Q: The target is an HTH cro/C1-type domain-containing protein, or possibly one domain of it: MELKQAFGAALKQLRSERKLSQEDFSDVSSRTYLSTLERGLKSPTIEKVDELASVLDVHPLTLLVGCYLLQDNPISLDELVSRIRTELPSEMK

The starting nanobody, numbered sequentially along its chain, is: EVQLVESGGGVVQPGGSLRLSCVASRIDYDLGLMAWYRQTPGNQRDWLATITRGGFTYYADSVKGRFTVSRDNAKNTVYLQMNSLRPEDTALYYCRDRIYGYWGQGTLVTVSS

This is the structural model for those sequences.
């Protein structure tokens, strides 16, 4: 899947797992915009990702990691976490 | 240590069908987020399909409508049903654990007249 499609799939997967409807996001997104995101037709802003993750009761990185695990790139969760640990600047850690 | 084992590959004629299976070597290892890939010589592995633990499925456009990924949790097995096979589907087929990163050794599928 392309990145926008993978984000939409991850969002729908998490929403479905939590048994939420698209209307349960009404405080942070219109139903139309949420449907557009789940179909992979738009890219959300960082702020929108944060708002969506809050409704889902997950960290926004959980939503983004789910997106990357559904992409066609074969990276695993363990490989991704290890890579992030290595790539964060030494001065930041 | 976990090893994934693919099976079900073979030689079929164009238009034929095969079902591939993927299992873990250890009985205490539950398959989670799993994906199928294929590889031809000299090329990278191409993603085909993904299945989540909950049974959601996603497909590459090149195989949509011809391939079906499924799972049987009682047997701890993931399958790839391949229909309407074409010579271009000739490849080594791999399953992959998308959480821990295990690969199988692959099972060969040859589509030729």
């Amino acid at each position: 899947m392309e990145l926008k499609q993978a984000f939409g799939a991850a969002l729908k997967q998490l929403r479905s797992e939590r048994k939420l409807s698209q209307e349960d996001f009404s405080d942070v997104s219109s139903r139309t915009y949420l449907s557009t995101l789940e179909r992979g037709l738009k890219s959300p802003t960082i702020e929108k990702v944060d708002e969506l993750a809050s409704v889902l009761d997950v960290h926004p990185l959980t939503l983004l990691v789910g997106c990357y695990l559904l992409q066609d790139n074969p990276i695993s969760l363990d490989e991704l976490v290890s890579r992030i640990r290595t790539e964060l600047p030494s001065e930041m850690k | 240590e976990v090893q994934l084992v693919e099976s079900g590959g073979g030689v079929v004629q164009p238009g034929g069908s095969l079902r591939l299976s993927c299992v873990a070597s250890r009985i205490d290892y539950d398959l989670g987020l799993m994906a199928w890939y294929r590889q031809t010589p000299g090329n990278q592995r191409d993603w085909l399909a993904t299945i989540t633990r909950g049974g959601f499925t996603y497909y590459a456009d090149s195989v949509k409508g011809r391939f079906t990924v499924s799972r049987d949790n009682a047997k701890n097995t993931v399958y790839l049903q391949m229909n309407s096979l074409r010579p271009e589907d000739t490849a080594l087929y791999y399953c992959r654990d998308r959480i821990y990163g295990y690969w199988g050794q692959g099972t060969l599928v040859t589509v030729s007249s």

A: All structures here are computed, and every verdict on binding comes from a predicted interface rather than a measurement.

Q: What would you expect D30R+R98I to do to the strength of binding?

A: Probably weaken it greatly, as no reliable complex is predicted. The binder's Asp30, in CDR1, has no steady contact. Its Arg98, in CDR3, hydrogen-bonds to the backbone of target Leu69, Gln71, Asn73 and Ile75, which an isoleucine side chain cannot do. That is a plausible cause, though the mutations are not separated.

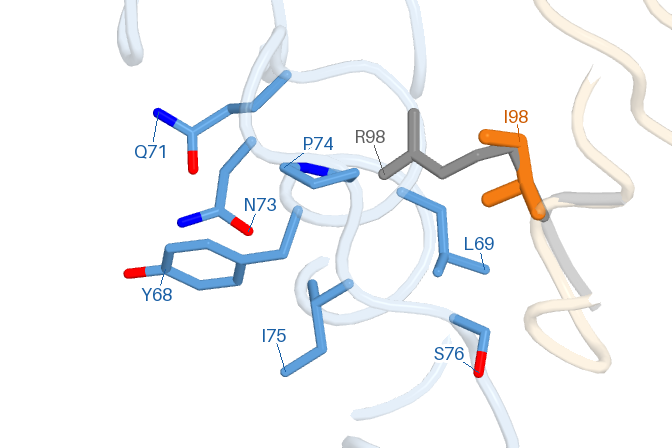
R98I overlaid on the earlier pose near target Leu69 and Gln71 to Ile75, with the old side chain gray, the new one orange and target residues blue. Dashes in these pictures mark polar contacts in a single prediction; the discussion ignores those that don't recur across predictions.

Q: Would you expect Y100N to loosen the binder's hold?

A: No, it is predicted to tighten it, and this mutant becomes the incumbent. Tyrosine and asparagine at this CDR3 position both only graze target Ser76 and Asp78, so the contacts do not explain the gain.

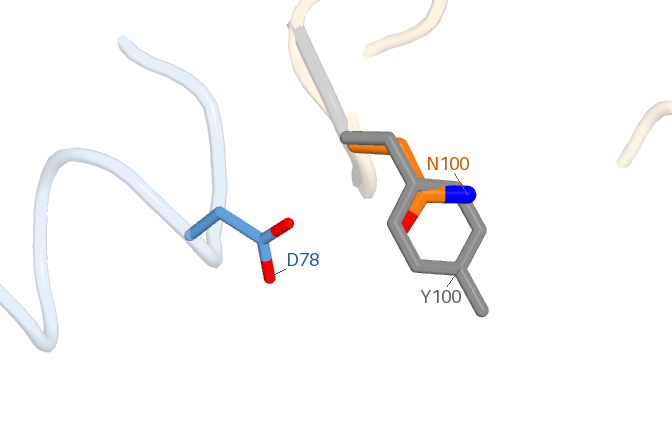
Y100N beside target Asp78.

Q: With D97P, would the binder hold on more firmly?

A: No, far less firmly by prediction, with no dependable pose. The binder's Asp97 hardly reaches target Serine 76, but it lies between Arg96 and Arg98, which both grip the target. Proline may bend this stretch of CDR3 out of shape.

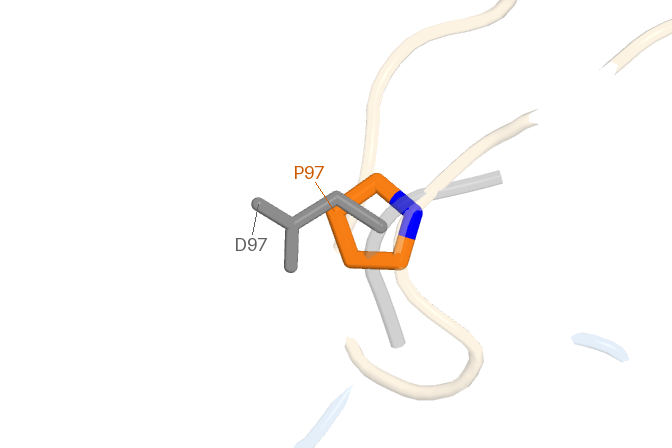
D97P overlaid on the earlier pose, with no target residue close enough to draw.

Q: Does the R98K mutant bind less or more avidly than the incumbent?

A: More avidly, in the prediction, so it takes over. Lysine gives up arginine's hydrogen bonds to target Leu69 and Gln71 but keeps those to the Asn73 and Ile75 backbone. It still rests against Leu69 and Pro74 and pairs its main chain with Leu77, while the binder's Tyr37 gains a bond to Asn73's backbone. A compact positive tip may fit these backbone oxygens better.

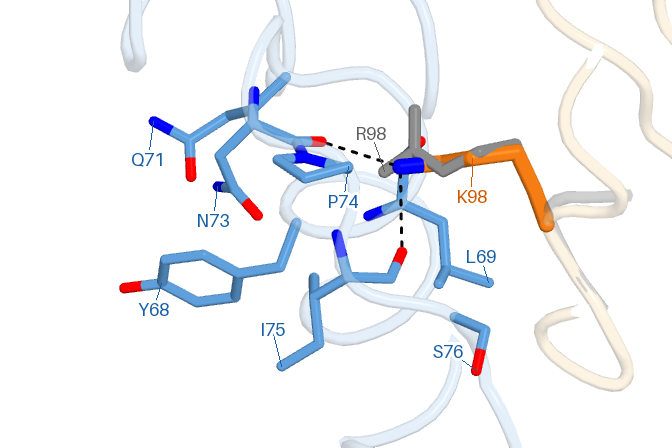
R98K among target Leu69, Gln71, Asn73, Pro74 and Ile75.

Q: What is T52N likely to do to binding?

A: Probably weaken it severely; no credible complex emerges. The binder's Thr52, in CDR2, lies against Gln13 on a target helix. Asparagine replaces its methyl-bearing branch with a polar amide, perhaps spoiling that packing.

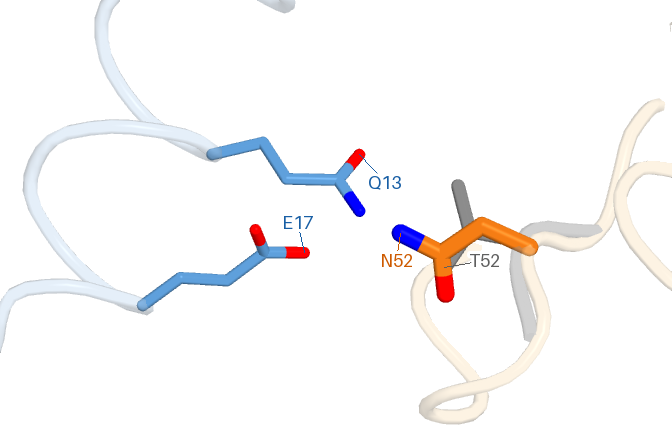
T52N overlaid on the earlier pose near target Gln13 and Glu17.

Q: Should G101V loosen the hold?

A: Yes, the predicted hold loosens drastically, and the placement becomes uncertain. The binder's Gly101 only brushes target Ser76 and Glu79. Valine may crowd that spot or resist a CDR3 backbone shape that glycine allows.

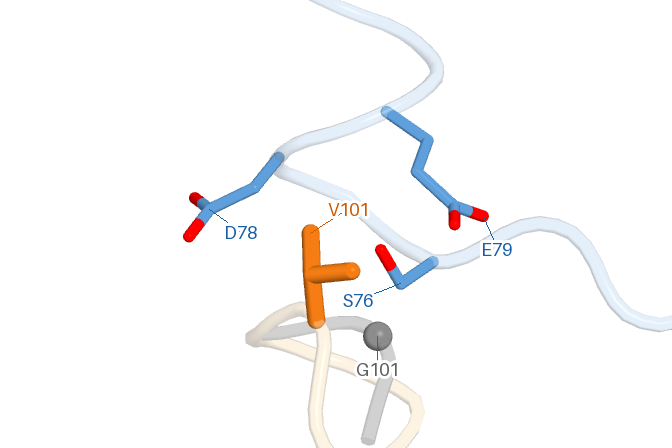
G101V near target Ser76, Asp78 and Glu79.

Q: Would F56R+N100Y give a firmer grip?

A: No, a far weaker one is predicted, without a trustworthy pose. The binder's Phe56, in CDR2, lies on target Gln13 and Ser16, and arginine swaps that ring for a flexible, charged chain. Restoring Tyr100 also undoes an earlier gain, so the blame cannot be divided.

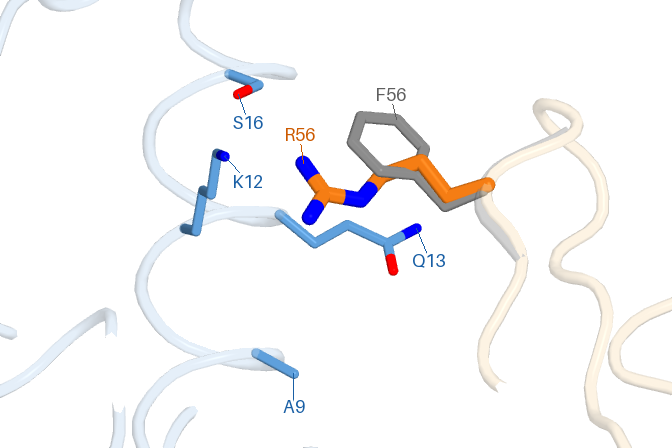
F56R overlaid on the earlier pose near target Ala9, Lys12, Gln13 and Ser16.

Q: Is G101Q a less or more avid binder than the incumbent?

A: Much less avid, as modelled, and it finds no convincing pose. Polar, flexible glutamine does as poorly as valine near target Ser76 and Glu79, suggesting that this position needs glycine's small size or backbone freedom.

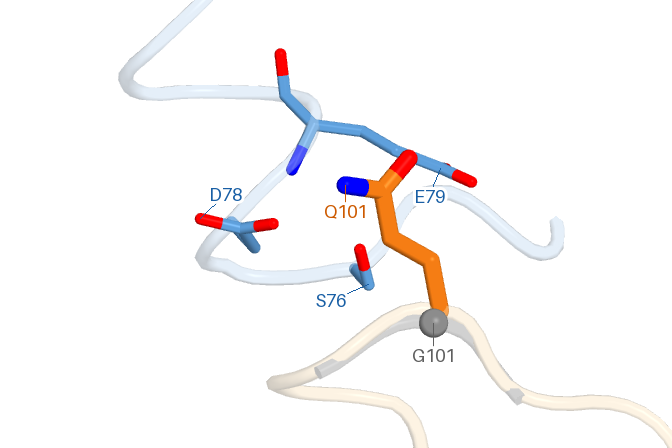
G101Q overlaid on the earlier pose near target Ser76, Asp78 and Glu79.

Q: What effect would you expect from T52L+N100R?

A: Probably stronger binding, and both mutations join Lys98 in the incumbent. Leu52 sits against target Gln13 as threonine did, and Arg100 still only skims Ser76 and Asp78. The binder even loses Tyr37's bond to Asn73 and Lys98's packing on Pro74. More nonpolar surface at 52 or attraction to Asp78 could help, but neither mutation can be credited alone.

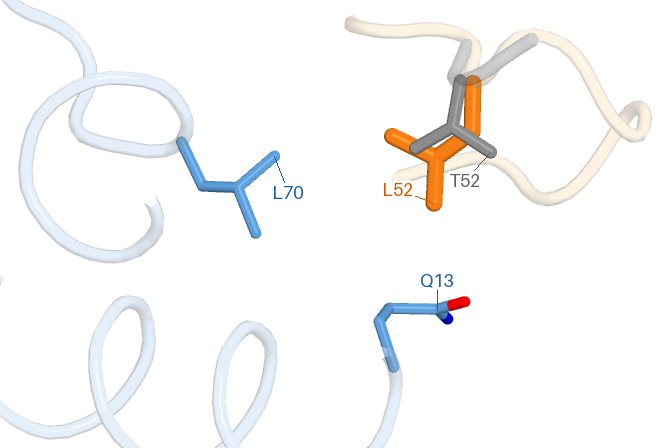
T52L beside target Gln13 and Leu70.

Q: Would you expect F56L+K98R to loosen the hold?

A: Yes, it loosens in the prediction, so the incumbent stays. Phe56 now scarcely meets target Gln13, and leucine does likewise. Arg98 spreads its hydrogen bonds more widely than lysine, reaching the backbone of target Tyr68, Leu69 and Gln71. The loss agrees with the earlier preference for lysine, although Leu56 may contribute.

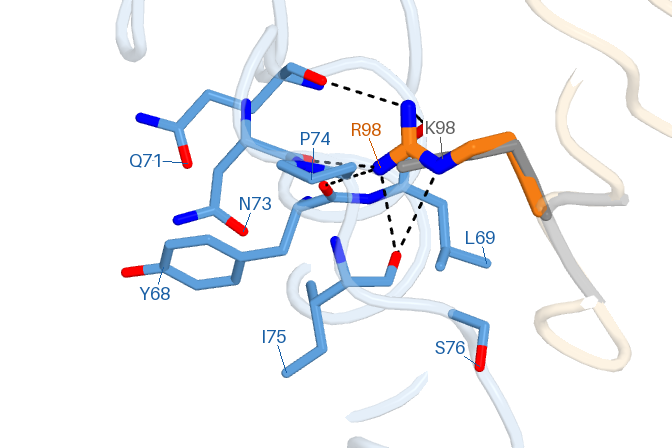
K98R among target Tyr68, Leu69 and Gln71 to Ser76.

Q: With F56Y, would the binder hold more firmly?

A: No, about as firmly as before, by prediction, and Phe56 is retained. Either ring makes only glancing contact with target Gln13, and the added hydroxyl finds no steady partner on the target.

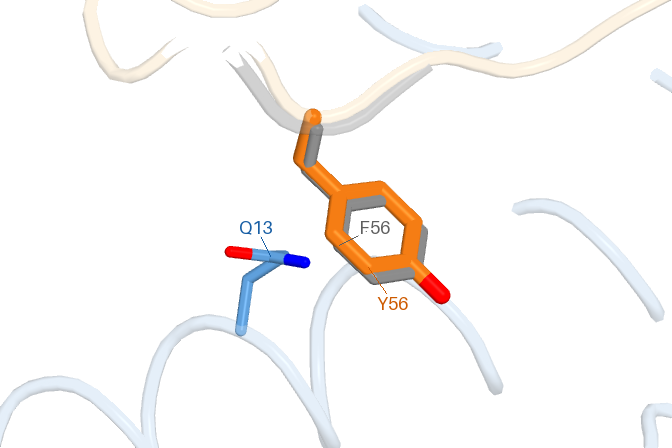
F56Y beside target Gln13.

Q: Does R100P bind less or more avidly?

A: Far less avidly, as computed. Proline loses the faint contact with target Ser76 and Asp78, and the binder shifts. Its Leu33 moves from target Leu69 to Leu70 and Gln13, Tyr37 stops packing on Pro74, and Leu52 leaves Gln13. Proline may distort the neighboring CDR3 backbone, which pairs with the target's.

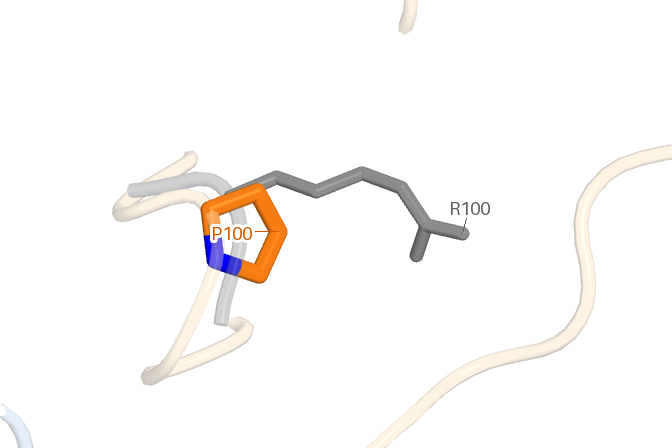
R100P with the old binder overlaid on the new pose and no target residue close enough to draw.

Q: What should K98I do to binding?

A: Probably weaken it sharply. Lysine's bonds to the backbone of target Asn73, Pro74 and Ile75 vanish, along with the main-chain pairing to Leu77. Isoleucine settles against Leu70 in a shifted pose, and the binder's Leu33, Tyr37 and Leu52 lose their usual packing partners. Hydrophobic contact alone apparently cannot replace a long hydrogen-bond donor here.

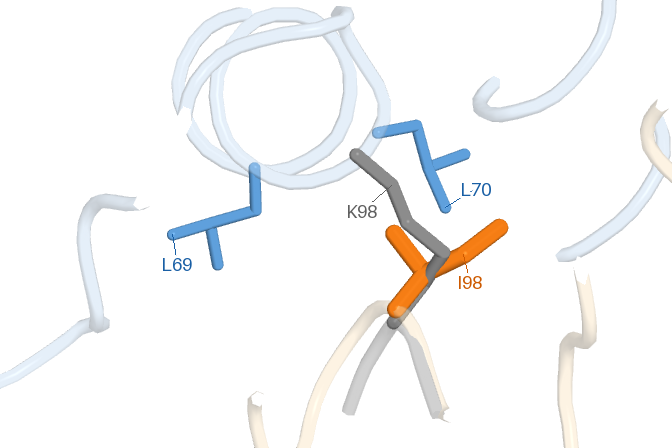
K98I near target Leu69 and Leu70, with the old binder overlaid on the new pose.

Q: Is I99W likely to loosen the hold?

A: Yes, greatly, with no reliable complex predicted. The binder's Ile99, in CDR3, nestles against target Leu77 and forms main-chain hydrogen bonds with Leu77 and Asp78. Tryptophan is probably too bulky to let the backbones meet.

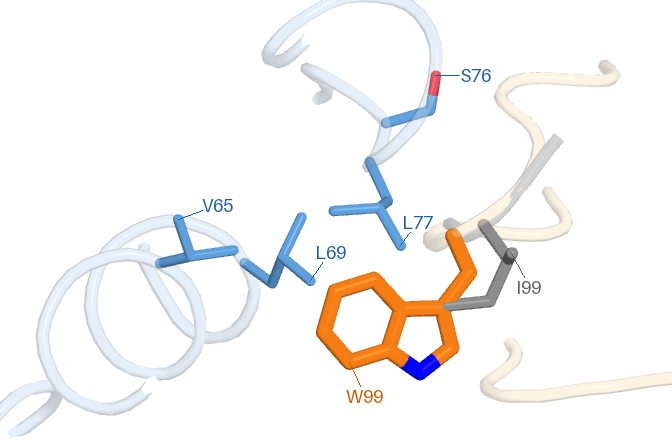
I99W overlaid on the earlier pose near target Val65, Leu69, Ser76 and Leu77.

Q: Would I99V make the grip firmer?

A: No, the predicted grip is about the same, and Ile99 stays. Valine loses the packing against target Leu77 but preserves the main-chain bonds to Leu77 and Asp78, which suggests those bonds matter more.

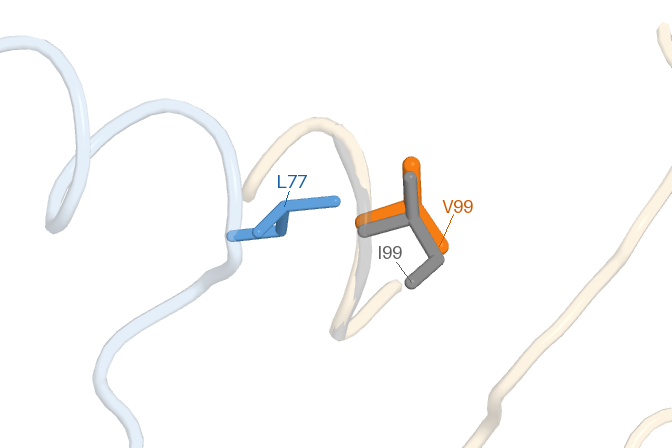
I99V beside target Leu77.

Q: Does R100D bind less or more avidly than the incumbent?

A: Less avidly, according to the prediction, even though the binder's Tyr37 regains its bond to target Asn73. Aspartate, like arginine, only grazes target Ser76 and Asp78, but its negative charge may be repelled by Asp78.

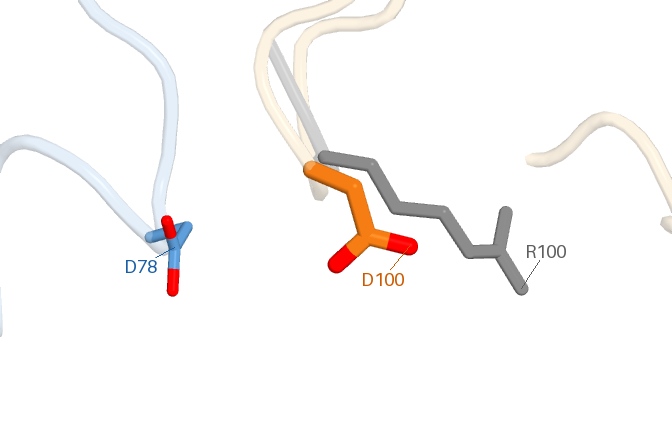
R100D beside target Asp78.

Q: Which design comes out best overall?

A: The one carrying T52L+R98K+Y100R, predicted to bind far better than the start, with a confidently modelled interface: EVQLVESGGGVVQPGGSLRLSCVASRIDYDLGLMAWYRQTPGNQRDWLATILRGGFTYYADSVKGRFTVSRDNAKNTVYLQMNSLRPEDTALYYCRDKIRGYWGQGTLVTVSS

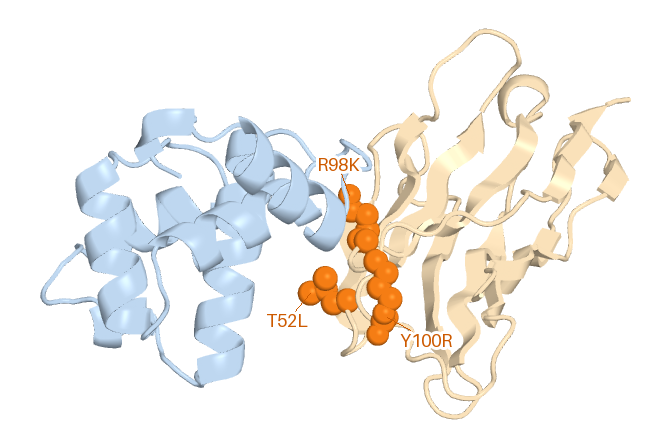
The whole final complex, with the target pale blue, the binder pale orange and side chains that differ from the start as orange spheres.

Q: What does this target want from a binder?

A: The predictions favor a CDR3 that grips the target's backbone from Asn73 to Asp78. Position 98 wants a long, positive hydrogen-bond donor, preferably lysine, and position 99 a modest aliphatic residue, isoleucine or valine, that permits main-chain pairing. The binder's Arg96 adds a bond to target Pro74's backbone and a salt bridge to Glu79.

Around that core are contacts never varied here. The binder's Leu33 covers target Leu69, Tyr37 and Trp103 meet Pro74, Trp47 lies on Met1 and Asp72, and Tyr58 spans Met1, Ala9 and Leu70 while hydrogen-bonding to Gln13.

At the edges, the predictions favor leucine at 52 together with arginine at 100, and accept phenylalanine or tyrosine at 56. They disfavor asparagine at 52, proline at 97 or 100, isoleucine at 98, tryptophan at 99, aspartate at 100, and valine or glutamine in place of Gly101.